# Fitting an antibody Fv to a DUF507 family protein

This site on a bacterial DUF507 family protein posed a mixed chemical problem. Its helices and loops displayed greasy leucines and a tyrosine among arginines and a lysine, so a binder had to cover nonpolar surface while accommodating positive charge. Nothing here was measured: all structures and binding effects were computational predictions.

Target: MRVPKGWISVLAKEIIKGLCEKKLVDLNKPEEEVVRSTDKLILDELMAEDIINKEVREMLSEYDTQIERGNLDYRRLFELTKRKLVRERDIIL

Starting Fv: VH: QVQLQQPGTDLVKPGASVKLSCKASGYISADDPIHWVKQRPGQGLEWIGNINLYNGKINQNEKFKNKATLTVDKSSSTAYMHLSSLTSEDSAVYYCAIYEGDDDYWGQGTTLTVSS VL: DIVMTQSQKFMSTSVGDRVSVTCKASQNILSHLAWYQQKPGQSPKALIYSANDRTSGVPDRFTGSGSGTDFTLTISDVQSEDLTEYFCEQRLLIPYTFGGGTKLEIK

The predicted pose of the binder on its target:
Amino acid sequence: MRVPKGWISVLAKEIIKGLCEKKLVDLNKPEEEVVRSTDKLILDELMAEDIINKEVREMLSEYDTQIERGNLDYRRLFELTKRKLVRERDIIL
Amino acid sequence: QVQLQQPGTDLVKPGASVKLSCKASGYISADDPIHWVKQRPGQGLEWIGNINLYNGKINQNEKFKNKATLTVDKSSSTAYMHLSSLTSEDSAVYYCAIYEGDDDYWGQGTTLTVSS
Amino acid sequence: DIVMTQSQKFMSTSVGDRVSVTCKASQNILSHLAWYQQKPGQSPKALIYSANDRTSGVPDRFTGSGSGTDFTLTISDVQSEDLTEYFCEQRLLIPYTFGGGTKLEIK
């Protein structure tokens, strides 16, 4: 995950606070409940890339010995494999 | 658009050495090495190795370890392949190529003839 | 080294036909397979990378398929300019290796 999880909670709180102060939304639930839901939405989106990255690493792990020897272009293969997987699953990153 | 320029022919005697050139023009990513490929008539294609134009990193086919030496001149964007101790088995077309994203670029090839 | 085998060296076909060129890898290469076309006296031209992704400017009649060890280049609605030679290449492990080639010729 690219950002610390504690930052996501701060970000979610600031977003909801800002929207309410600008009267762009009316909450029909307690602010803390809306902040927790927003926190979860942001986390789930950020974790989608982490899940894909982990899966690509697992697919390439069969070649760990060759990776250590420098017998493959890991960066290029990772990006190509990731691109194909993202396209096949219709994920937006 | 990337272009790779190679001399068309070279004629050399057995036992000599030759230095083949591949001049790149246009934008080339620092992540895209120049590849060298050998093609003998009726024998298909053989990957010799690659070299990064910016940092000089080399990956090479062990088969060519004692035959081919890859270098770059970064200031002229030119990759070189030095072939030593030439024999008739070194007579071939030698290509340079770049694999870039969803495109590739190939030079026109240098036809090397080692006369016996 | 990974051996790439194109079992048919020659294939006969006609303009308008559908033809499939096959390539087998000696071990799993995931989807890291390229297809090349080479006309006489010319440099190779990449048609397909990553097993099934067309390079820019390649007509839709060229389709790549397969993964693991078994790969296919399919040419639908064969044109006269397609009657030439095709090679596969694995791009997973150094040294990269090519198939022996398949020449398409008129029936």

Numbering is sequential along each chain. Binder residues are labelled VH or VL, and unlabelled residues belong to the target. VL supplied most of the starting interface, while VH Asp31 formed a salt bridge with Arg75.

## The Asn71 loop and the basic helix

The first trial combined VL L93F and I94N in CDR-L3, making a far poorer predicted binder than the starting design. VL Leu93 had packed against Gln66 and Leu72, while VL Ile94 lay against Asn71 and shared a backbone hydrogen bond with it. The variant could not be placed reliably. Crowding or lost nonpolar contact could have been responsible.

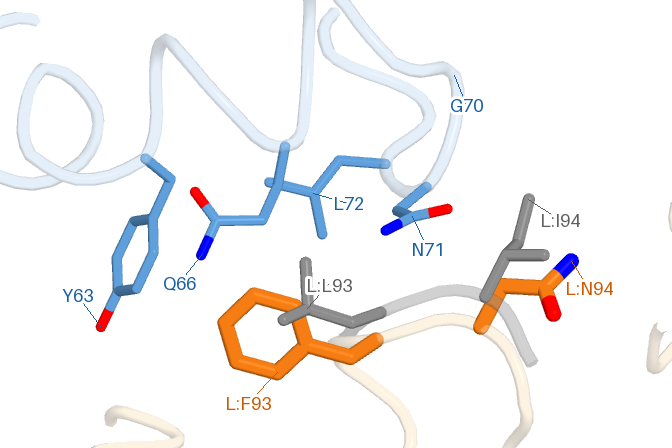
VL L93F and I94N near Gln66, Asn71 and Leu72, with old side chains gray, new ones orange and target residues blue. Only one of the repeated predictions is pictured each time, with dashes for its possible hydrogen bonds; a bond that most other predictions lack is treated as absent in the text.

Next came VL D53V in CDR-L2, predicted to bind about as strongly as the starting design. VL Asp53 had formed salt bridges with Lys84 and Arg87, whereas valine simply rested against Arg87. A new salt bridge between VH Glu100 and Arg76 may have compensated. The aspartate stayed.

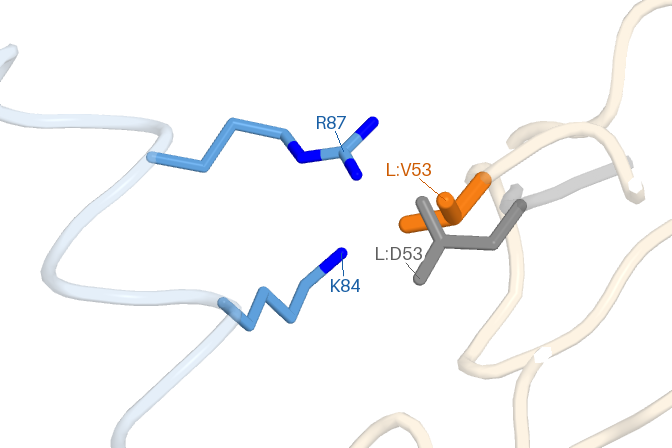
VL D53V beside Lys84 and Arg87.

## The patch around Tyr63 and Leu77

The VL L30H and H32F variant, altered in CDR-L1, was predicted to engage the target more strongly than the starting design. VL His30 kept the leucine's packing on Tyr63, added a hydrogen bond to it and reached Met59. VL Phe32 gave up the histidine's hydrogen bond to Thr81 but touched Leu60 as well as Leu77. A nonpolar ring plausibly suited those leucines, although neither mutation could be credited alone. Both were carried forward.

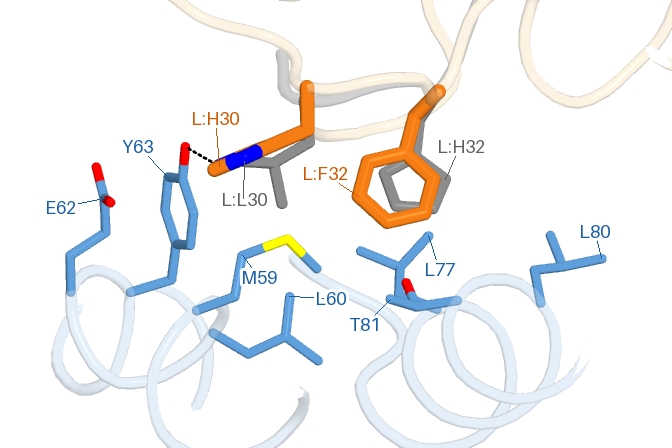
VL L30H and H32F near Met59, Leu60, Tyr63, Leu77 and Thr81.

Taken on its own, VL H30Y appeared to disfavor predicted binding heavily against the best design so far. No dependable binding mode replaced the histidine's contacts with Met59 and Tyr63. Tyrosine can also hydrogen-bond, so its greater size was perhaps the problem.

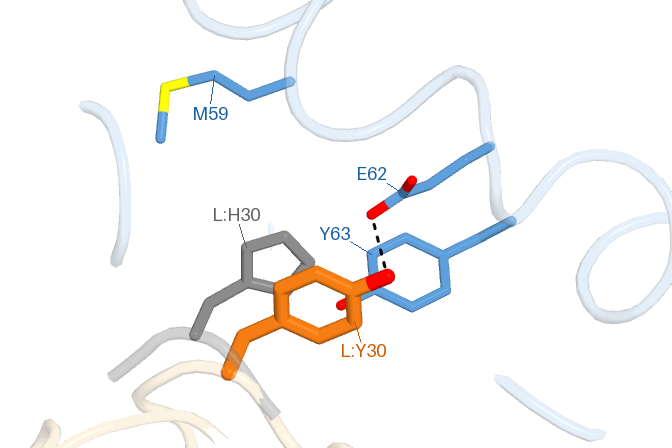
VL H30Y beside Met59, Glu62 and Tyr63.

For this binder, VL F32M greatly hindered predicted binding. VL Phe32 had sat against Leu60 and Leu77, but with methionine the arrangement became uncertain. A flexible chain may have been a poor substitute for a flat, rigid ring.

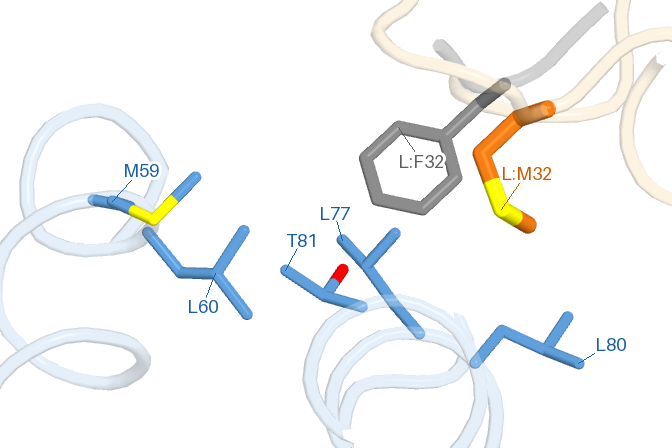
VL F32M near Leu60, Leu77 and Leu80.

## Arg76 and the surrounding VL loops

With VL R91K in CDR-L3, the binder was predicted to be about as tight as the best design so far. VL Arg91 had only grazed Arg76 and Leu77, while the lysine made a hydrogen bond to Arg76 involving backbone. The swap preserved charge, perhaps explaining the small effect, and was not kept.

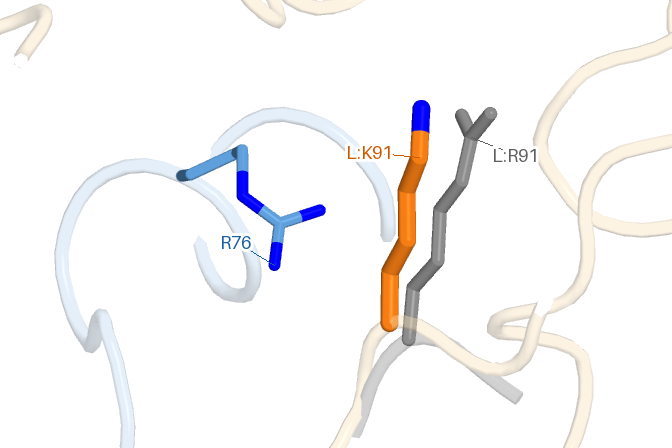
VL R91K beside Arg76.

Relative to the best design so far, VL D53N with L92V made a much poorer predicted binder. VL Asp53 had paired with Lys84 and Arg87, and VL Leu92 had touched Tyr63. No trustworthy complex emerged. Lost charge alone was an unconvincing explanation, since valine had been tolerated at VL position 53.

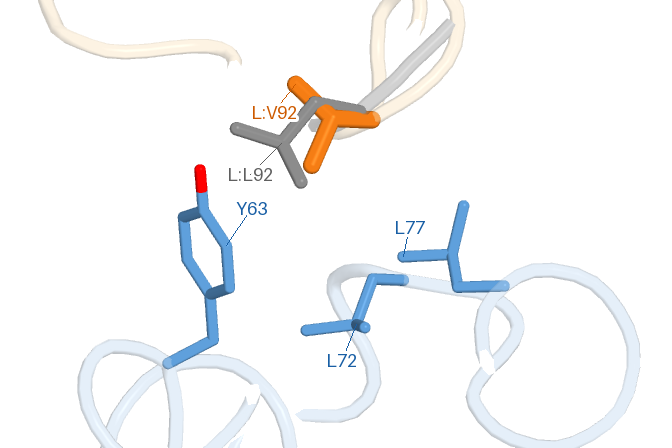
VL L92V near Tyr63, Leu72 and Leu77.

The following trial paired VL F32M with L93E, and this binder was expected to bind far more weakly than the best design so far. Both residues had covered leucines, VL Phe32 at Leu60 and Leu77 and VL Leu93 at Leu72, and the variant found no convincing fit. F32M had already been damaging alone, so the glutamate's effect remained unknown.

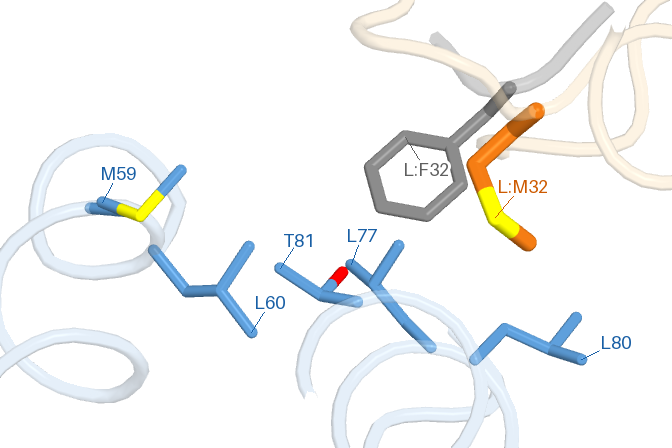
VL F32M near Met59, Leu60 and Leu77.

The VL S50Y and R91D variant engaged the target far less strongly in the predictions than the best design so far. VL Ser50, in CDR-L2, had made a backbone hydrogen bond to Lys84, and VL Arg91 had sat at the edge of Arg76. With the new geometry unresolved, added bulk and reversed charge could not be separated.

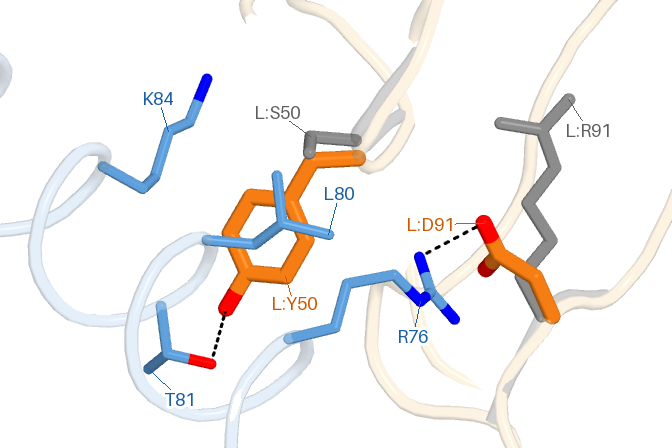
VL S50Y and R91D near Arg76, Leu80 and Lys84.

On its own, VL R91E appeared to disfavor computed binding strongly. An acid near Arg76 might look attractive, yet the variant had no credible docked position. The arginine's marginal contacts did not explain this. Since lysine was tolerated, a long basic side chain may have supported the antibody's own loops.

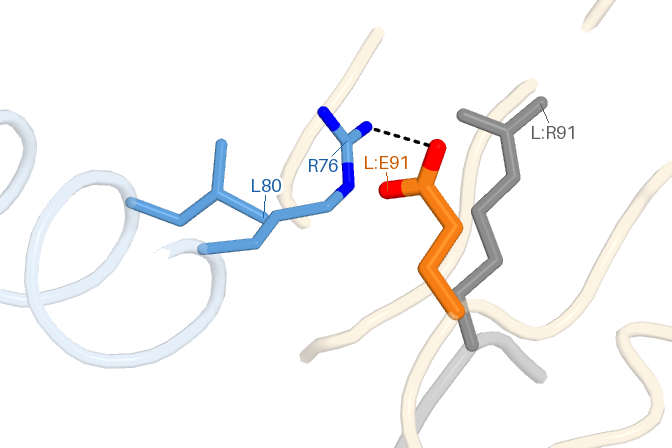
VL R91E near Arg76 and Leu80.

VL L93V severely hindered this binder's predicted binding. The leucine had reached Gln66 and Leu72, whereas the valine variant could not be positioned with confidence. Valine is shorter and branches nearer the backbone, so it may have fitted that surface poorly.

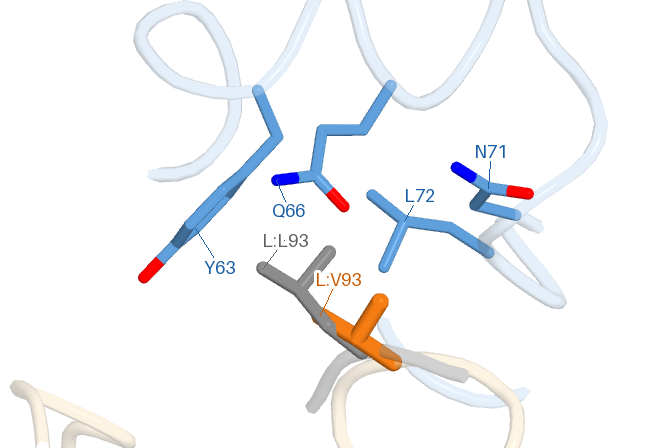
VL L93V near Gln66, Asn71 and Leu72.

VL F32V gave a far looser predicted binder than the best design so far. No clear interface succeeded the ring's packing on Leu60 and Leu77. Together with the methionine result, this suggested that hydrophobicity was insufficient and ring shape mattered.

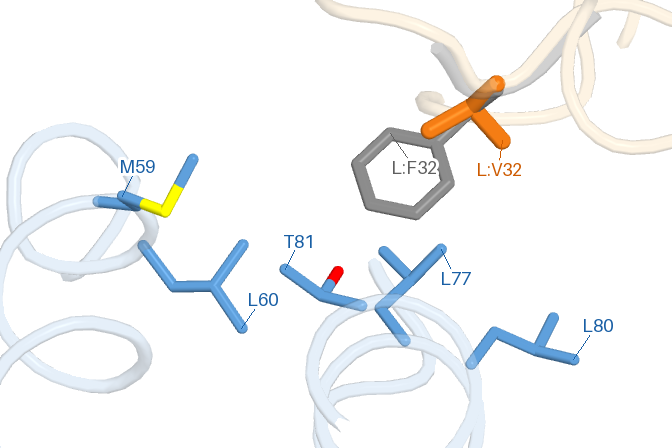
VL F32V near Leu60, Leu77 and Leu80.

## Across the face from Lys84 to Asn71

Relative to the best design so far, VL S31F in CDR-L1 made a better predicted binder. Serine had touched Lys84, while phenylalanine lay against both Thr81 and Lys84. The ring probably covered the threonine's methyl group and the lysine's hydrocarbon stem, a reminder that polar residues also offer nonpolar surface. It was carried forward.

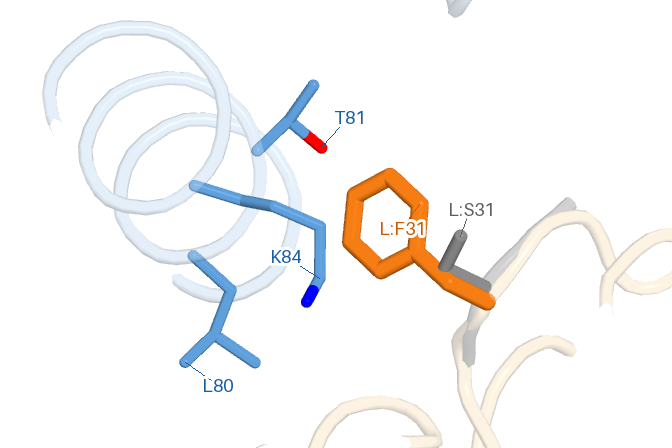
VL S31F beside Leu80, Thr81 and Lys84.

Another trial combined VL H30Q and L92V, with binding predicted to be about as strong as for the best design so far. VL Gln30 still packed on Tyr63 but traded the histidine's hydrogen bond there for bonds to Glu62 and the Met59 backbone. VL Val92 touched Tyr63 as leucine had, and VL Phe32 shifted from Met59 toward Leu60 and Leu80. These exchanges seemingly balanced out, and neither mutation was kept. Why valine was tolerated here but not alongside VL D53N remained unclear.

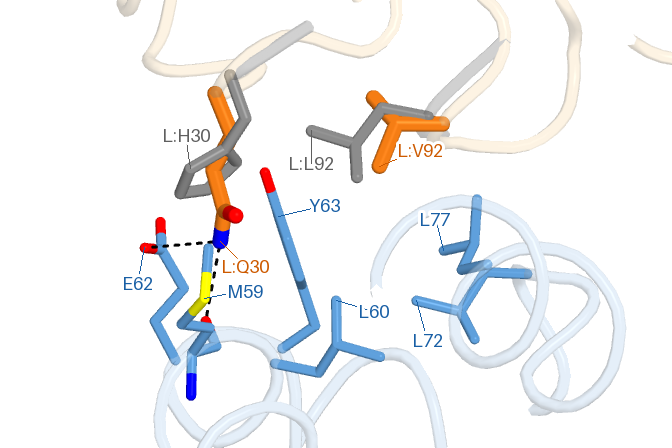
VL H30Q and L92V near Met59, Glu62 and Tyr63.

The VL I94Y variant was predicted to engage the target more strongly than the best design so far. Tyrosine preserved the isoleucine's packing and backbone hydrogen bond with Asn71, and extended onto Leu72. VL Phe32 also exchanged Met59 for Leu80. Broader coverage of the target loop probably helped, and the mutation was kept.

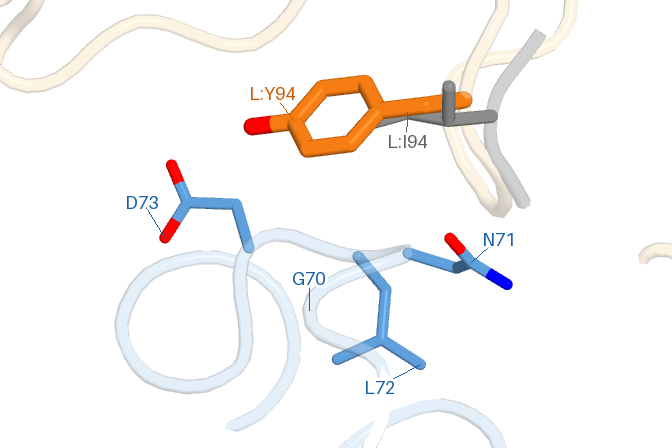
VL I94Y beside Asn71 and Leu72.

## The interface as a whole

The best design overall carried VL L30H, S31F, H32F and I94Y. It was predicted to bind far better than the start, with moderate confidence in the modelled interface.

Final Fv: VH: QVQLQQPGTDLVKPGASVKLSCKASGYISADDPIHWVKQRPGQGLEWIGNINLYNGKINQNEKFKNKATLTVDKSSSTAYMHLSSLTSEDSAVYYCAIYEGDDDYWGQGTTLTVSS VL: DIVMTQSQKFMSTSVGDRVSVTCKASQNIHFFLAWYQQKPGQSPKALIYSANDRTSGVPDRFTGSGSGTDFTLTISDVQSEDLTEYFCEQRLLYPYTFGGGTKLEIK

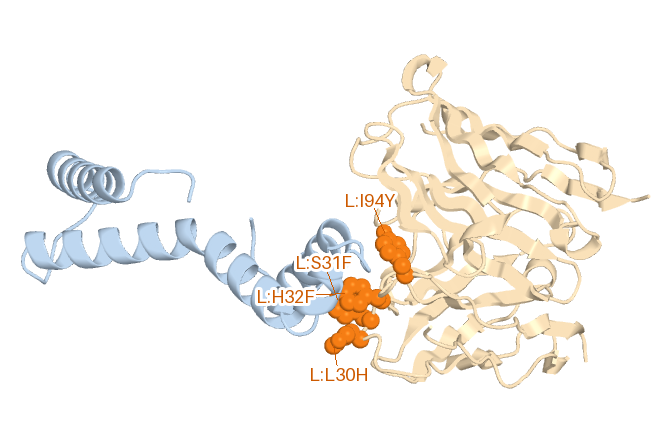
The final complex, with the target pale blue, the binder pale orange and side chains that differ from the start as orange spheres.

The predictions favored aromatic cover of the target's nonpolar surface: VL Phe31 over Leu80, Thr81 and Lys84, VL Phe32 on Leu77 and Leu80, and VL Tyr94 along Asn71 and Leu72. They also favored leucine at VL 93 against Gln66 and Leu72, a medium-sized hydrogen-bonding residue such as histidine at VL 30 beside Tyr63, and arginine or lysine at VL 91.

Salt bridges completed the interface, from VH Asp31 and Asp32 to Arg75 and from VL Asp53 to Lys84 and Arg87, although VL Asp53 could give way to valine. The clearest substitutions to avoid, according to the predictions, were tyrosine at VL 30, methionine or valine at VL 32, glutamate at VL 91 and valine at VL 93.